Designing a minibinder against a Myxococcota hydrolase

The site on this hydrolase from Myxococcota posed a problem of mixed chemistry. Aliphatic and aromatic side chains lay among arginines and glutamates, so a binder had to cover nonpolar surface while accommodating charged groups that are costly to remove from water.

Target sequence: MKLVPANSVLVLVDIQERLVAAMSDERERVVKNAAILAEAADLLEIPVLVSEQYPRGLGGTVPALAAKLPESARVVKKVEFDACTNDAFRKALGAIGRSQVVLAGMEAHICVYQTARGLAAAGHEVHVPHDATCSRRLDHREQARGLWSAVGATPSITETVLFDWLGKAGGDAFKTISKLIR

Starting binder, a helical protein of 64 residues: MSEMDKLEEELIEAYEKEKDIDPKKAQRAAEGIYYFFLKMYFKENGIDDEIYNMTEEDFKKFLN

Here is the predicted structure of the unmutated complex.
């Protein structure tokens, strides 16, 4: 189904300094695309929910992404792989009350996959821009797209998400966001 | 401080030392930190997982 800003929440999973450092060569692309999604969400007033896995060891959300989060973004610390099993995350997601979830982060085949499964089981429409996900191994990220589809999530692309949200060419939001992706 | 706590600190220090000098060494240390998290998570939850039953010697390989 077409993504609509008023129905959307952006969920960013575990994009943390020392976890990103462990990722494949795709890690820089993921940080860039997550930051673009966050900036678009801020511009379009789409809520943002962030998870951090074991931040004592893995660090906080990377500065390049943190700088682009809307002021209202919520950050939830967790140790669960499926963020939906974390009580604070579930409560925050419920308070936001949006049916469409754009899901990005790492690892594509673990926390992203399991959270996509949990969100889909809870009745959310889940879109996963594959180029805003990574894993420690490229073949795990590649296989993860099939895992997302298997649980009813839609493997997507950052640009696909952005153009659905924008709906048309032209206007200030389009000009701003199109410059980010060029 | 336990030997495992000291090991976590060593892995973080190795990452911080190398992150602006040798990206491959930094990445290896970061992988060690992630496996350390998995080992501690399984231990705290009573999970007997031989695949993540890494010894101190195994973790020291991530420091190099």
């Amino acid at each position: 189904m077409k993504l609509v800003p008023a129905n959307s929440v952006l969920v960013l999973v575990d994009i943390q300094e020392r976890l990103v450092a462990a990722m494949s060569d795709e890690r820089e692309r993921v940080v860039k695309n997550a930051a673009i999604l966050a900036e678009a969400a801020d511009l379009l007033e789409i809520p943002v929910l962030v998870s951090e896995q074991y931040p004592r060891g893995l660090g906080g959300t990377v500065p390049a992404l943190a700088a682009k989060l809307p002021e209202s973004a919520r950050v939830v610390k967790k140790v669960e792989f499926d963020a939906c099993t974390n009580d604070a995350f579930r409560k925050a997601l419920g308070a936001i009350g949006r049916s469409q979830v754009v899901l990005a982060g790492m690892e594509a085949h673990i926390c992203v996959y399991q959270t996509a499964r949990g969100l889909a089981a809870a009745g959310h429409e889940v879109h996963v821009p594959h180029d805003a996900t990574c894993s420690r191994r490229l073949d795990h990220r590649e296989q993860a797209r099939g895992l997302w589809s298997a649980v009813g999530a839609t493997p997507s692309i950052t640009e696909t998400v952005l153009f659905d949200w924008l709906g048309k060419a032209g206007g200030d939001a389009f000009k701003t966001i199109s410059k980010l992706i060029r | 401080m336990s030997e495992m706590d000291k090991l976590e600190e060593e892995l973080i220090e190795a990452y911080e030392k190398e992150k602006d000098i040798d990206p491959k060494k930094a990445q290896r240390a970061a992988e060690g930190i992630y496996y350390f998290f998995l080992k501690m998570y399984f231990k705290e939850n009573g999970i007997d997982d031989e695949i993540y039953n890494m010894t101190e010697e195994d973790f020291k390989k991530f420091l190099n």

No binding was measured here, and every structure and outcome was computed. In the starting model, the binder's second helix ran across the site, from target Ala22 towards Phe81, while its first helix lay beside target Glu17, Arg18 and Tyr54. Each variant was made from the best design so far, called the parent, and compared with it. Substitutions always refer to the binder.

1. With Phe37Glu and Leu38His, interaction with the target was predicted to be disfavoured, and the parent was kept. In the second helix, Phe37 had rested against target Gln53, Tyr54, Val79 and Phe81, and Leu38 against Phe81. The variant could not be placed reliably on the target. Polar side chains probably suited this largely nonpolar patch poorly, although the effects of the two substitutions could not be separated.

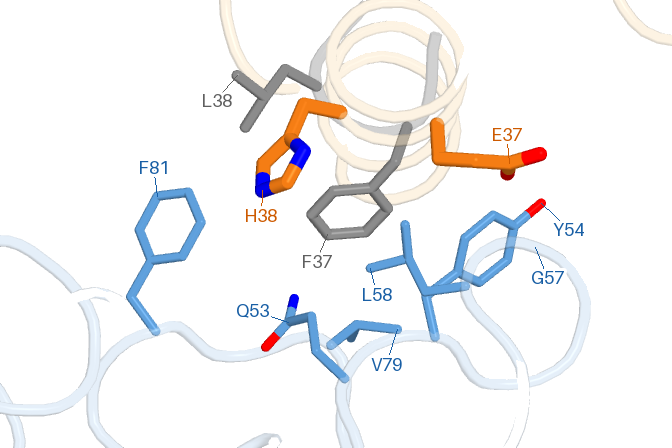
Phe37Glu and Leu38His near target Gln53, Tyr54, Val79 and Phe81, with old side chains gray, new ones orange and target residues blue. Each close-up shows one of several predicted models, with close polar atoms joined by dashes; a bond that most other predictions lack is treated as absent in the text.

2. With Glu31Leu, predicted binding went up by a large margin. Glu31, in the second helix, had touched target Ala22; leucine kept that contact and also reached Arg136. Elsewhere, binder Met40 met target Tyr54, and binder Tyr41 lost touch with Val79. Leucine plausibly covered the alanine methyl group and the hydrocarbon part of the arginine without the cost of partly burying a carboxylate. This variant became the parent.

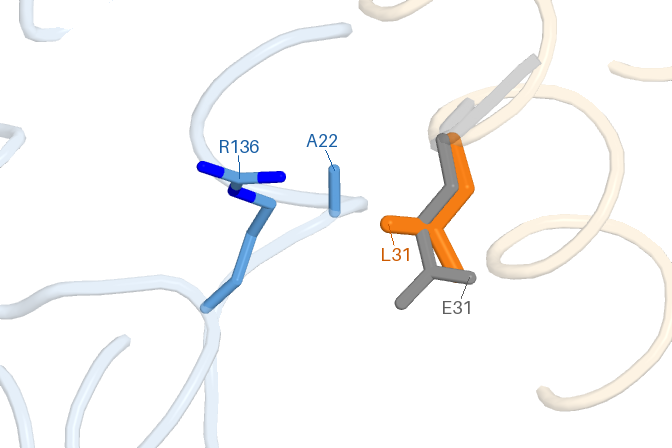
Glu31Leu beside target Ala22 and Arg136.

3. The Asp5Glu variant was expected to bind about as tightly as the parent and was not carried forward. Neither residue at this first-helix position made a lasting contact with the target. Lengthening the side chain while preserving its charge apparently changed little.

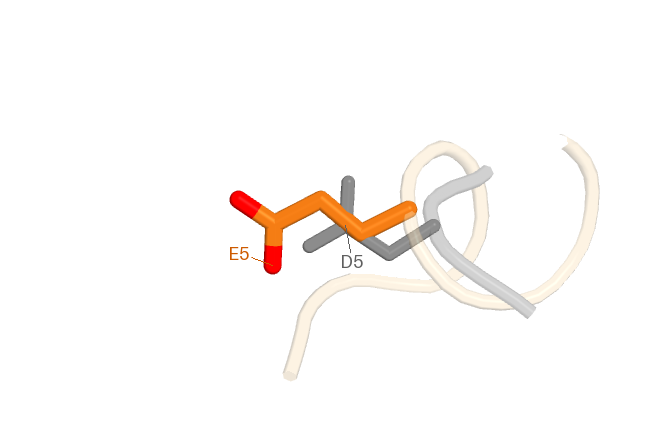
Asp5Glu, with no target residue close enough to draw.

4. According to the model, Phe36Tyr with Tyr52Ala likely enhanced binding. Position 36, in the second helix, only grazed target Tyr54 with either ring, and loop position 52 had no persistent target contact before or after. The contacts therefore did not explain the gain, and neither substitution could be credited alone. Both passed into the new parent.

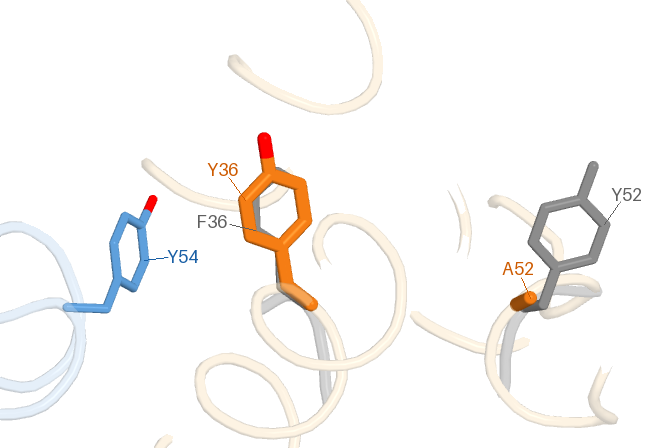
Phe36Tyr and Tyr52Ala, shown with target Tyr54.

5. Modelled binding after Asp49Asn and Ala52Lys was stronger, and this variant became the parent. Both positions lay in a binder loop, and neither the old nor the new side chains engaged the target steadily. The pair removed a negative charge and added a positive one, which might have altered overall electrostatics or the loop's conformation, but the contacts offered no explanation.

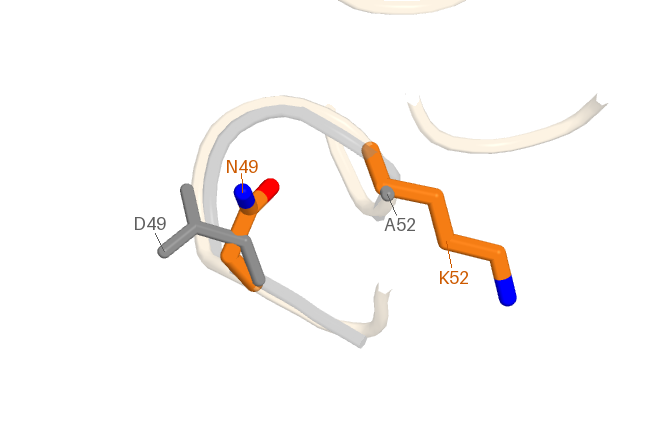
Asp49Asn and Ala52Lys, with no target residue within drawing range.

6. Under Tyr34Phe and Tyr35Lys, the computed interaction was strongly disfavoured, and the parent stood. In the middle of the second helix, Tyr34 had nestled among target Leu19, Leu58, Glu107 and Arg136 and hydrogen bonded to Glu107. Phenylalanine kept these neighbours but lacked the bonding hydroxyl. Tyr35 had hydrogen bonded to Arg136, whereas lysine found no stable partner and may have been repelled by the arginine. Binder Gln27 gained a bond to the backbone of target Ala21, while the parent's bond from Tyr15 to target Glu17 disappeared. The lost polar contacts probably mattered, in unknown proportions.

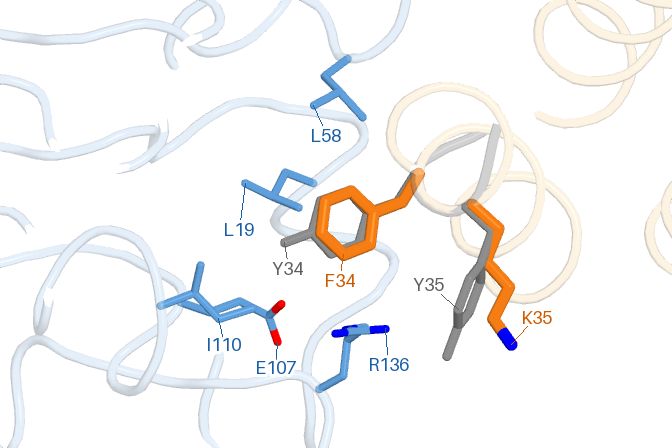
Tyr34Phe and Tyr35Lys among target Leu19, Leu58, Glu107, Ile110 and Arg136.

7. With Glu18Tyr and Glu56Pro, predicted binding stayed about level, so neither substitution was adopted. Position 18 in the binder's first helix and position 56 in its third made no sustained target contact in either design. Even these sharp changes in chemistry had little net effect away from the interface.

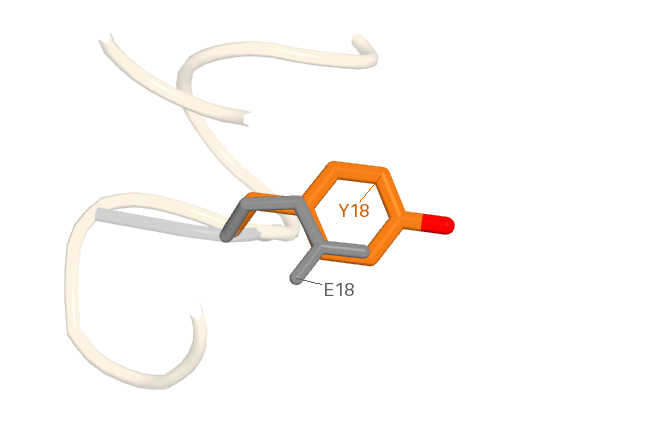
Glu18Tyr, with no target residue near enough to show.

8. The Leu31Phe variant was predicted to bind less tightly than the parent, which retained leucine. The ring touched the same target residues, Ala22 and Arg136. Binder Gln27 again gained a hydrogen bond to the Ala21 backbone, and binder Tyr15 lost its bond to target Glu17. Hydrophobicity alone was evidently insufficient, and the larger, flat ring probably fitted the space less well than branched leucine.

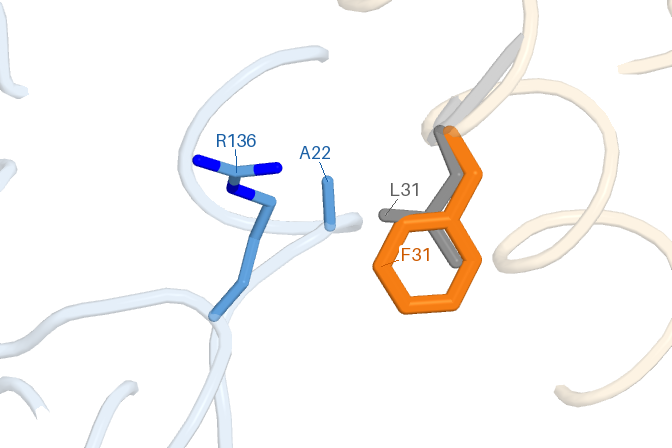
Leu31Phe next to target Ala22 and Arg136.

9. The model indicated that Glu8Trp likely diminished binding severely, and it was rejected. From the first helix, Glu8 had lain against target Tyr54, hydrogen bonded to it and formed a salt bridge with Arg56. Tryptophan touched Tyr54 and Gly57 but made neither polar interaction. Binder Tyr35 settled against target Arg136, while Ile33 lost contact with target Gly57 and Phe37 with Val79. Beyond removing the charge pair, the bulky indole may have disturbed the seating of the second helix.

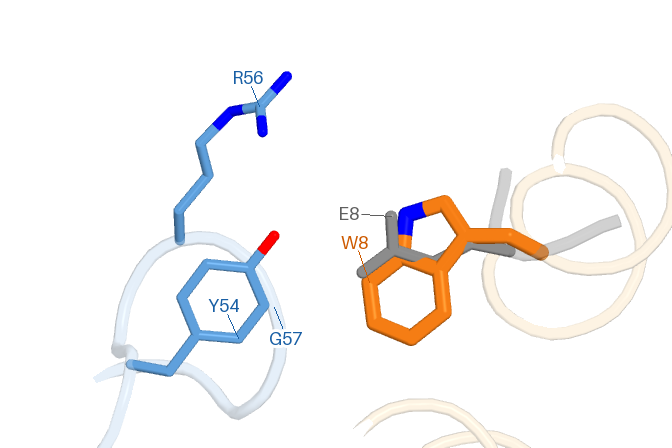
Glu8Trp beside target Tyr54, Arg56 and Gly57.

10. Computed binding after Ala30Phe was much weaker, so alanine stayed. Its methyl group, on the second helix, had fitted against target Ala21 and Ala22. Phenylalanine left Ala21 and reached Leu19 and Leu58 while still touching Ala22. The first helix's contacts changed too: Glu8 and Ile12 made new ones around target Arg56, but Tyr15 lost hold of target Glu17 and Ala21. The ring seemed too large for so close an approach, and its added contacts did not compensate.

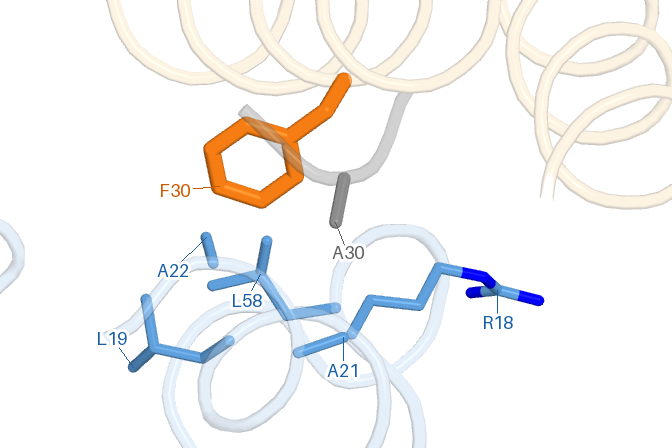
Ala30Phe among target Arg18, Leu19, Ala21, Ala22 and Leu58.

11. With Ala30Val and Leu31Met, the modelled interaction was heavily disfavoured, and both were discarded. Ala30 and Leu31 had together covered target Ala21, Ala22 and Arg136, but the variant yielded no dependable bound structure. Crowding by valine, which also forms helices less readily than alanine, would agree with the Ala30Phe result, although methionine could have contributed.

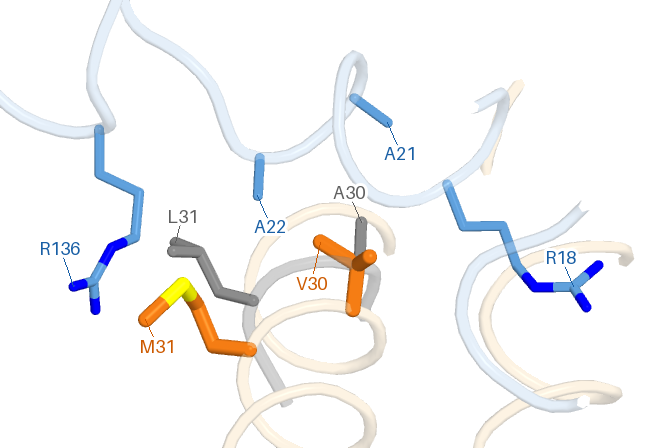
Ala30Val and Leu31Met near target Arg18, Ala21, Ala22 and Arg136.

12. With Ile33Leu and Tyr34Pro, predicted binding fell steeply, and the parent remained. Ile33 had lain over target Gly57, and Tyr34 had occupied the space around Leu19 and Glu107. The variant's position on the target was too uncertain to assign new contacts. Proline lacks both the phenolic ring and the backbone NH needed within a helix, making it the likelier cause, though Ile33Leu was not tested alone.

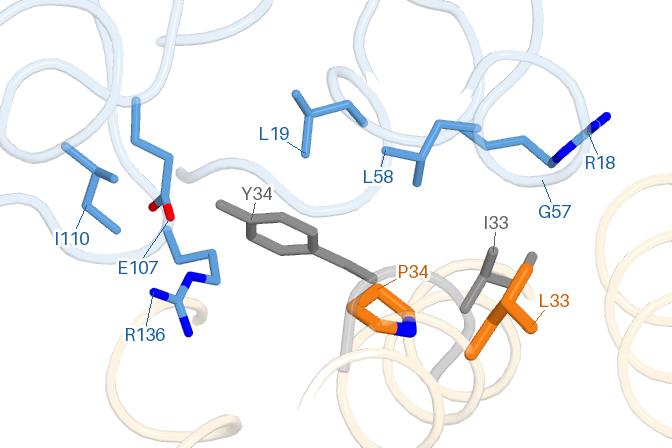
Ile33Leu and Tyr34Pro laid onto the parent's pose, near target Leu19, Gly57, Leu58, Glu107 and Arg136.

13. The Gln27Phe variant was expected to bind far less tightly than the parent and was dropped. Early in the second helix, Gln27 had touched target Ala22 and hydrogen bonded to the backbone of Met23. Phenylalanine preserved only the Ala22 contact, and binder Tyr15 also lost its bond to target Glu17. The position probably called for a polar group able to satisfy the target's backbone, which a phenyl ring cannot do.

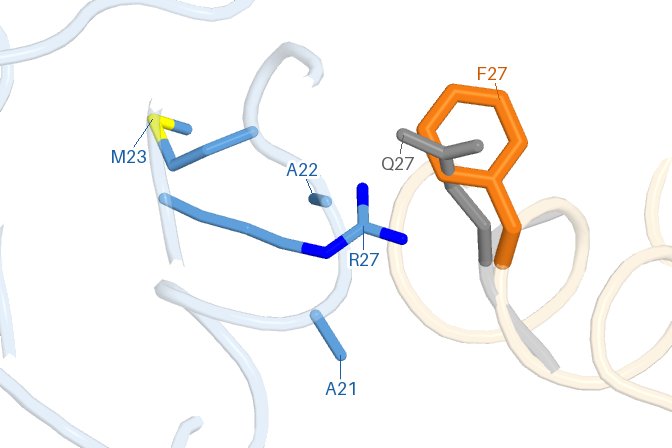
Gln27Phe beside target Ala21, Ala22, Met23 and Arg27.

14. By the model's account, Tyr34Thr with Tyr35Glu likely reduced binding greatly, and neither was kept. Thr34 retained contact with target Arg136 but no longer reached Leu19, Leu58 or Glu107. Glu35 did not replace the tyrosine's hydrogen bond to Arg136 and made no consistent target contact. An opposite charge thus did not guarantee a salt bridge, presumably because reach and orientation also had to match.

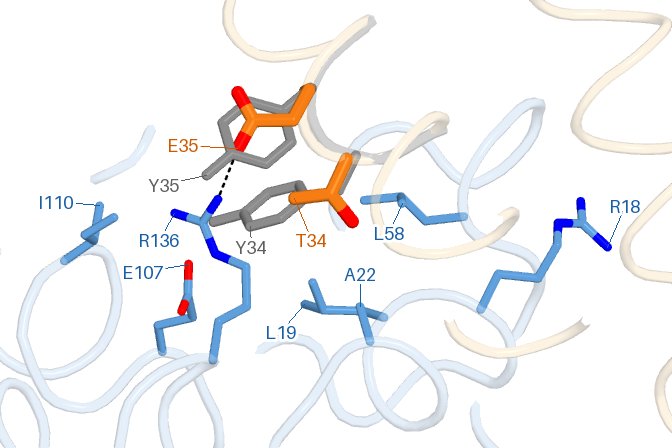
Tyr34Thr and Tyr35Glu near target Leu19, Leu58, Glu107 and Arg136.

15. Predicted binding after Tyr34Arg and Phe37Tyr was far weaker, leaving the parent in place. Tyr34 had bonded to target Glu107 and Phe37 had met Gln53, Tyr54 and Val79, whereas the variant gave no trustworthy binding arrangement. Arginine could in principle have paired with Glu107, but it would have brought a positive charge near target Arg136 and two leucines. The added hydroxyl at position 37 might also have been hard to accommodate.

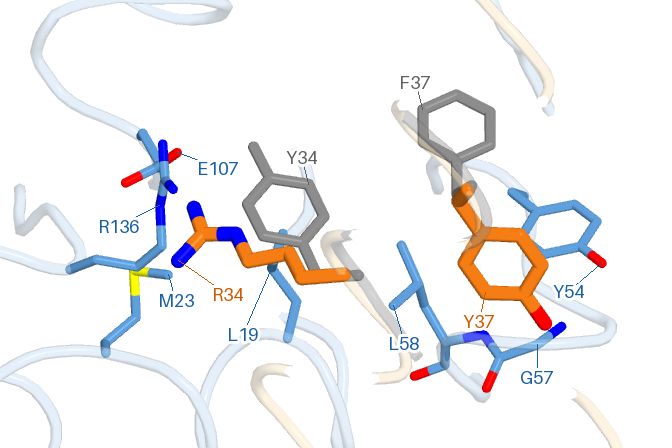
Tyr34Arg and Phe37Tyr laid onto the parent's pose, among target Leu19, Tyr54, Leu58, Glu107 and Arg136.

16. Under Tyr41Glu and Phe42Leu, interaction was computed to be strongly disfavoured, and the pair was set aside. Late in the second helix, both original rings had leaned on target Phe81. Neither replacement maintained a target contact, and binder Tyr35 lost its hydrogen bond to Arg136. This end of the helix probably relied on large aromatic side chains to reach and cover Phe81.

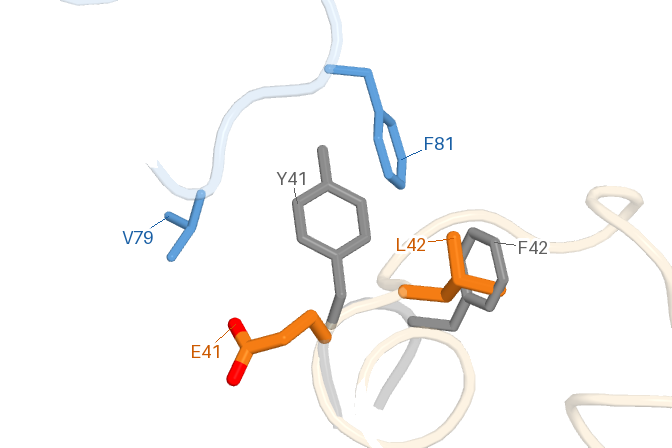
Tyr41Glu and Phe42Leu beside target Val79 and Phe81.

17. With Glu8Leu and Tyr34Leu, modelled binding went down, and the parent was retained. Leu8 touched target Arg56 but gave up the salt bridge and the interactions with Tyr54, against which binder Tyr36 now rested. Leu34 kept target Leu19 and Arg136 while losing Leu58 and Glu107. The decline was milder than in the other variants at either position. This suggested that leucine preserved some useful packing, and that lost polar bonds at 8 or 34 did not alone explain the larger falls.

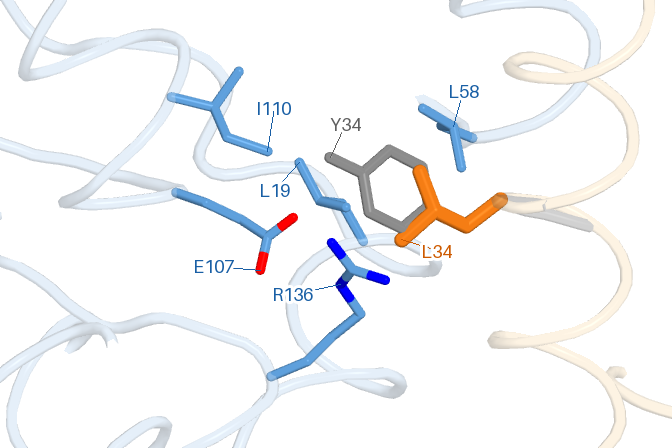
Tyr34Leu among target Leu19, Leu58, Glu107, Ile110 and Arg136.

18. The variant carrying Tyr36His and Tyr41His was predicted to bind much less tightly than the parent and was not adopted. His36 lost the tyrosine's faint contact with target Tyr54, while His41 left Phe81 and merely brushed Tyr54 and Val79. Binder Tyr15 and Tyr35 lost their hydrogen bonds to target Glu17 and Arg136, respectively, although Tyr35 now lay against the arginine. The smaller, more polar imidazole was probably a poor partner for Phe81, but position 36 may have shared responsibility.

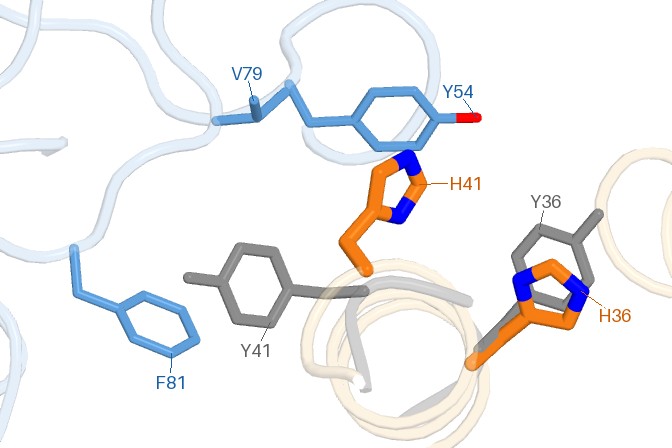
Tyr36His and Tyr41His near target Tyr54, Val79 and Phe81.

The best design overall was variant 5, which differed from the start by Glu31Leu, Phe36Tyr, Asp49Asn and Tyr52Lys. It was predicted to bind far better than the starting design, and its interface was modelled with confidence.

Final binder sequence: MSEMDKLEEELIEAYEKEKDIDPKKAQRAALGIYYYFLKMYFKENGIDNEIKNMTEEDFKKFLN

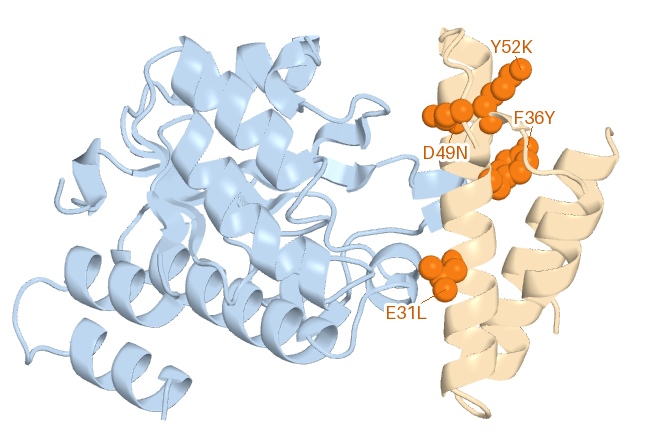
The final complex, with the target pale blue, the binder pale orange and side chains differing from the start as orange spheres.

For this target, the predictions favoured a second helix with side chains closely matched in size to the surface. They preferred small Ala30 against target Ala21 and Ala22, and Leu31, rather than glutamate or phenylalanine, against Ala22 and Arg136. They also favoured keeping Tyr34 among the target's leucines and bonded to Glu107, Phe37 against Tyr54 and Val79, and Leu38, Tyr41 and Phe42 around Phe81, although this evidence came from paired substitutions.

Around that packing, the preferred polar partners were Gln27 for the target's Met23 backbone, Glu8 for Tyr54 and Arg56, and Tyr35 for Arg136. Binder Tyr15, Glu16 and Lys19 engaged target Glu17 and Arg18 but were never varied. The predictions argued against extra bulk at positions 30 and 31, aromatic replacements at 8 and 27, proline within the binding helix, and charged or small polar side chains facing the Phe81 patch.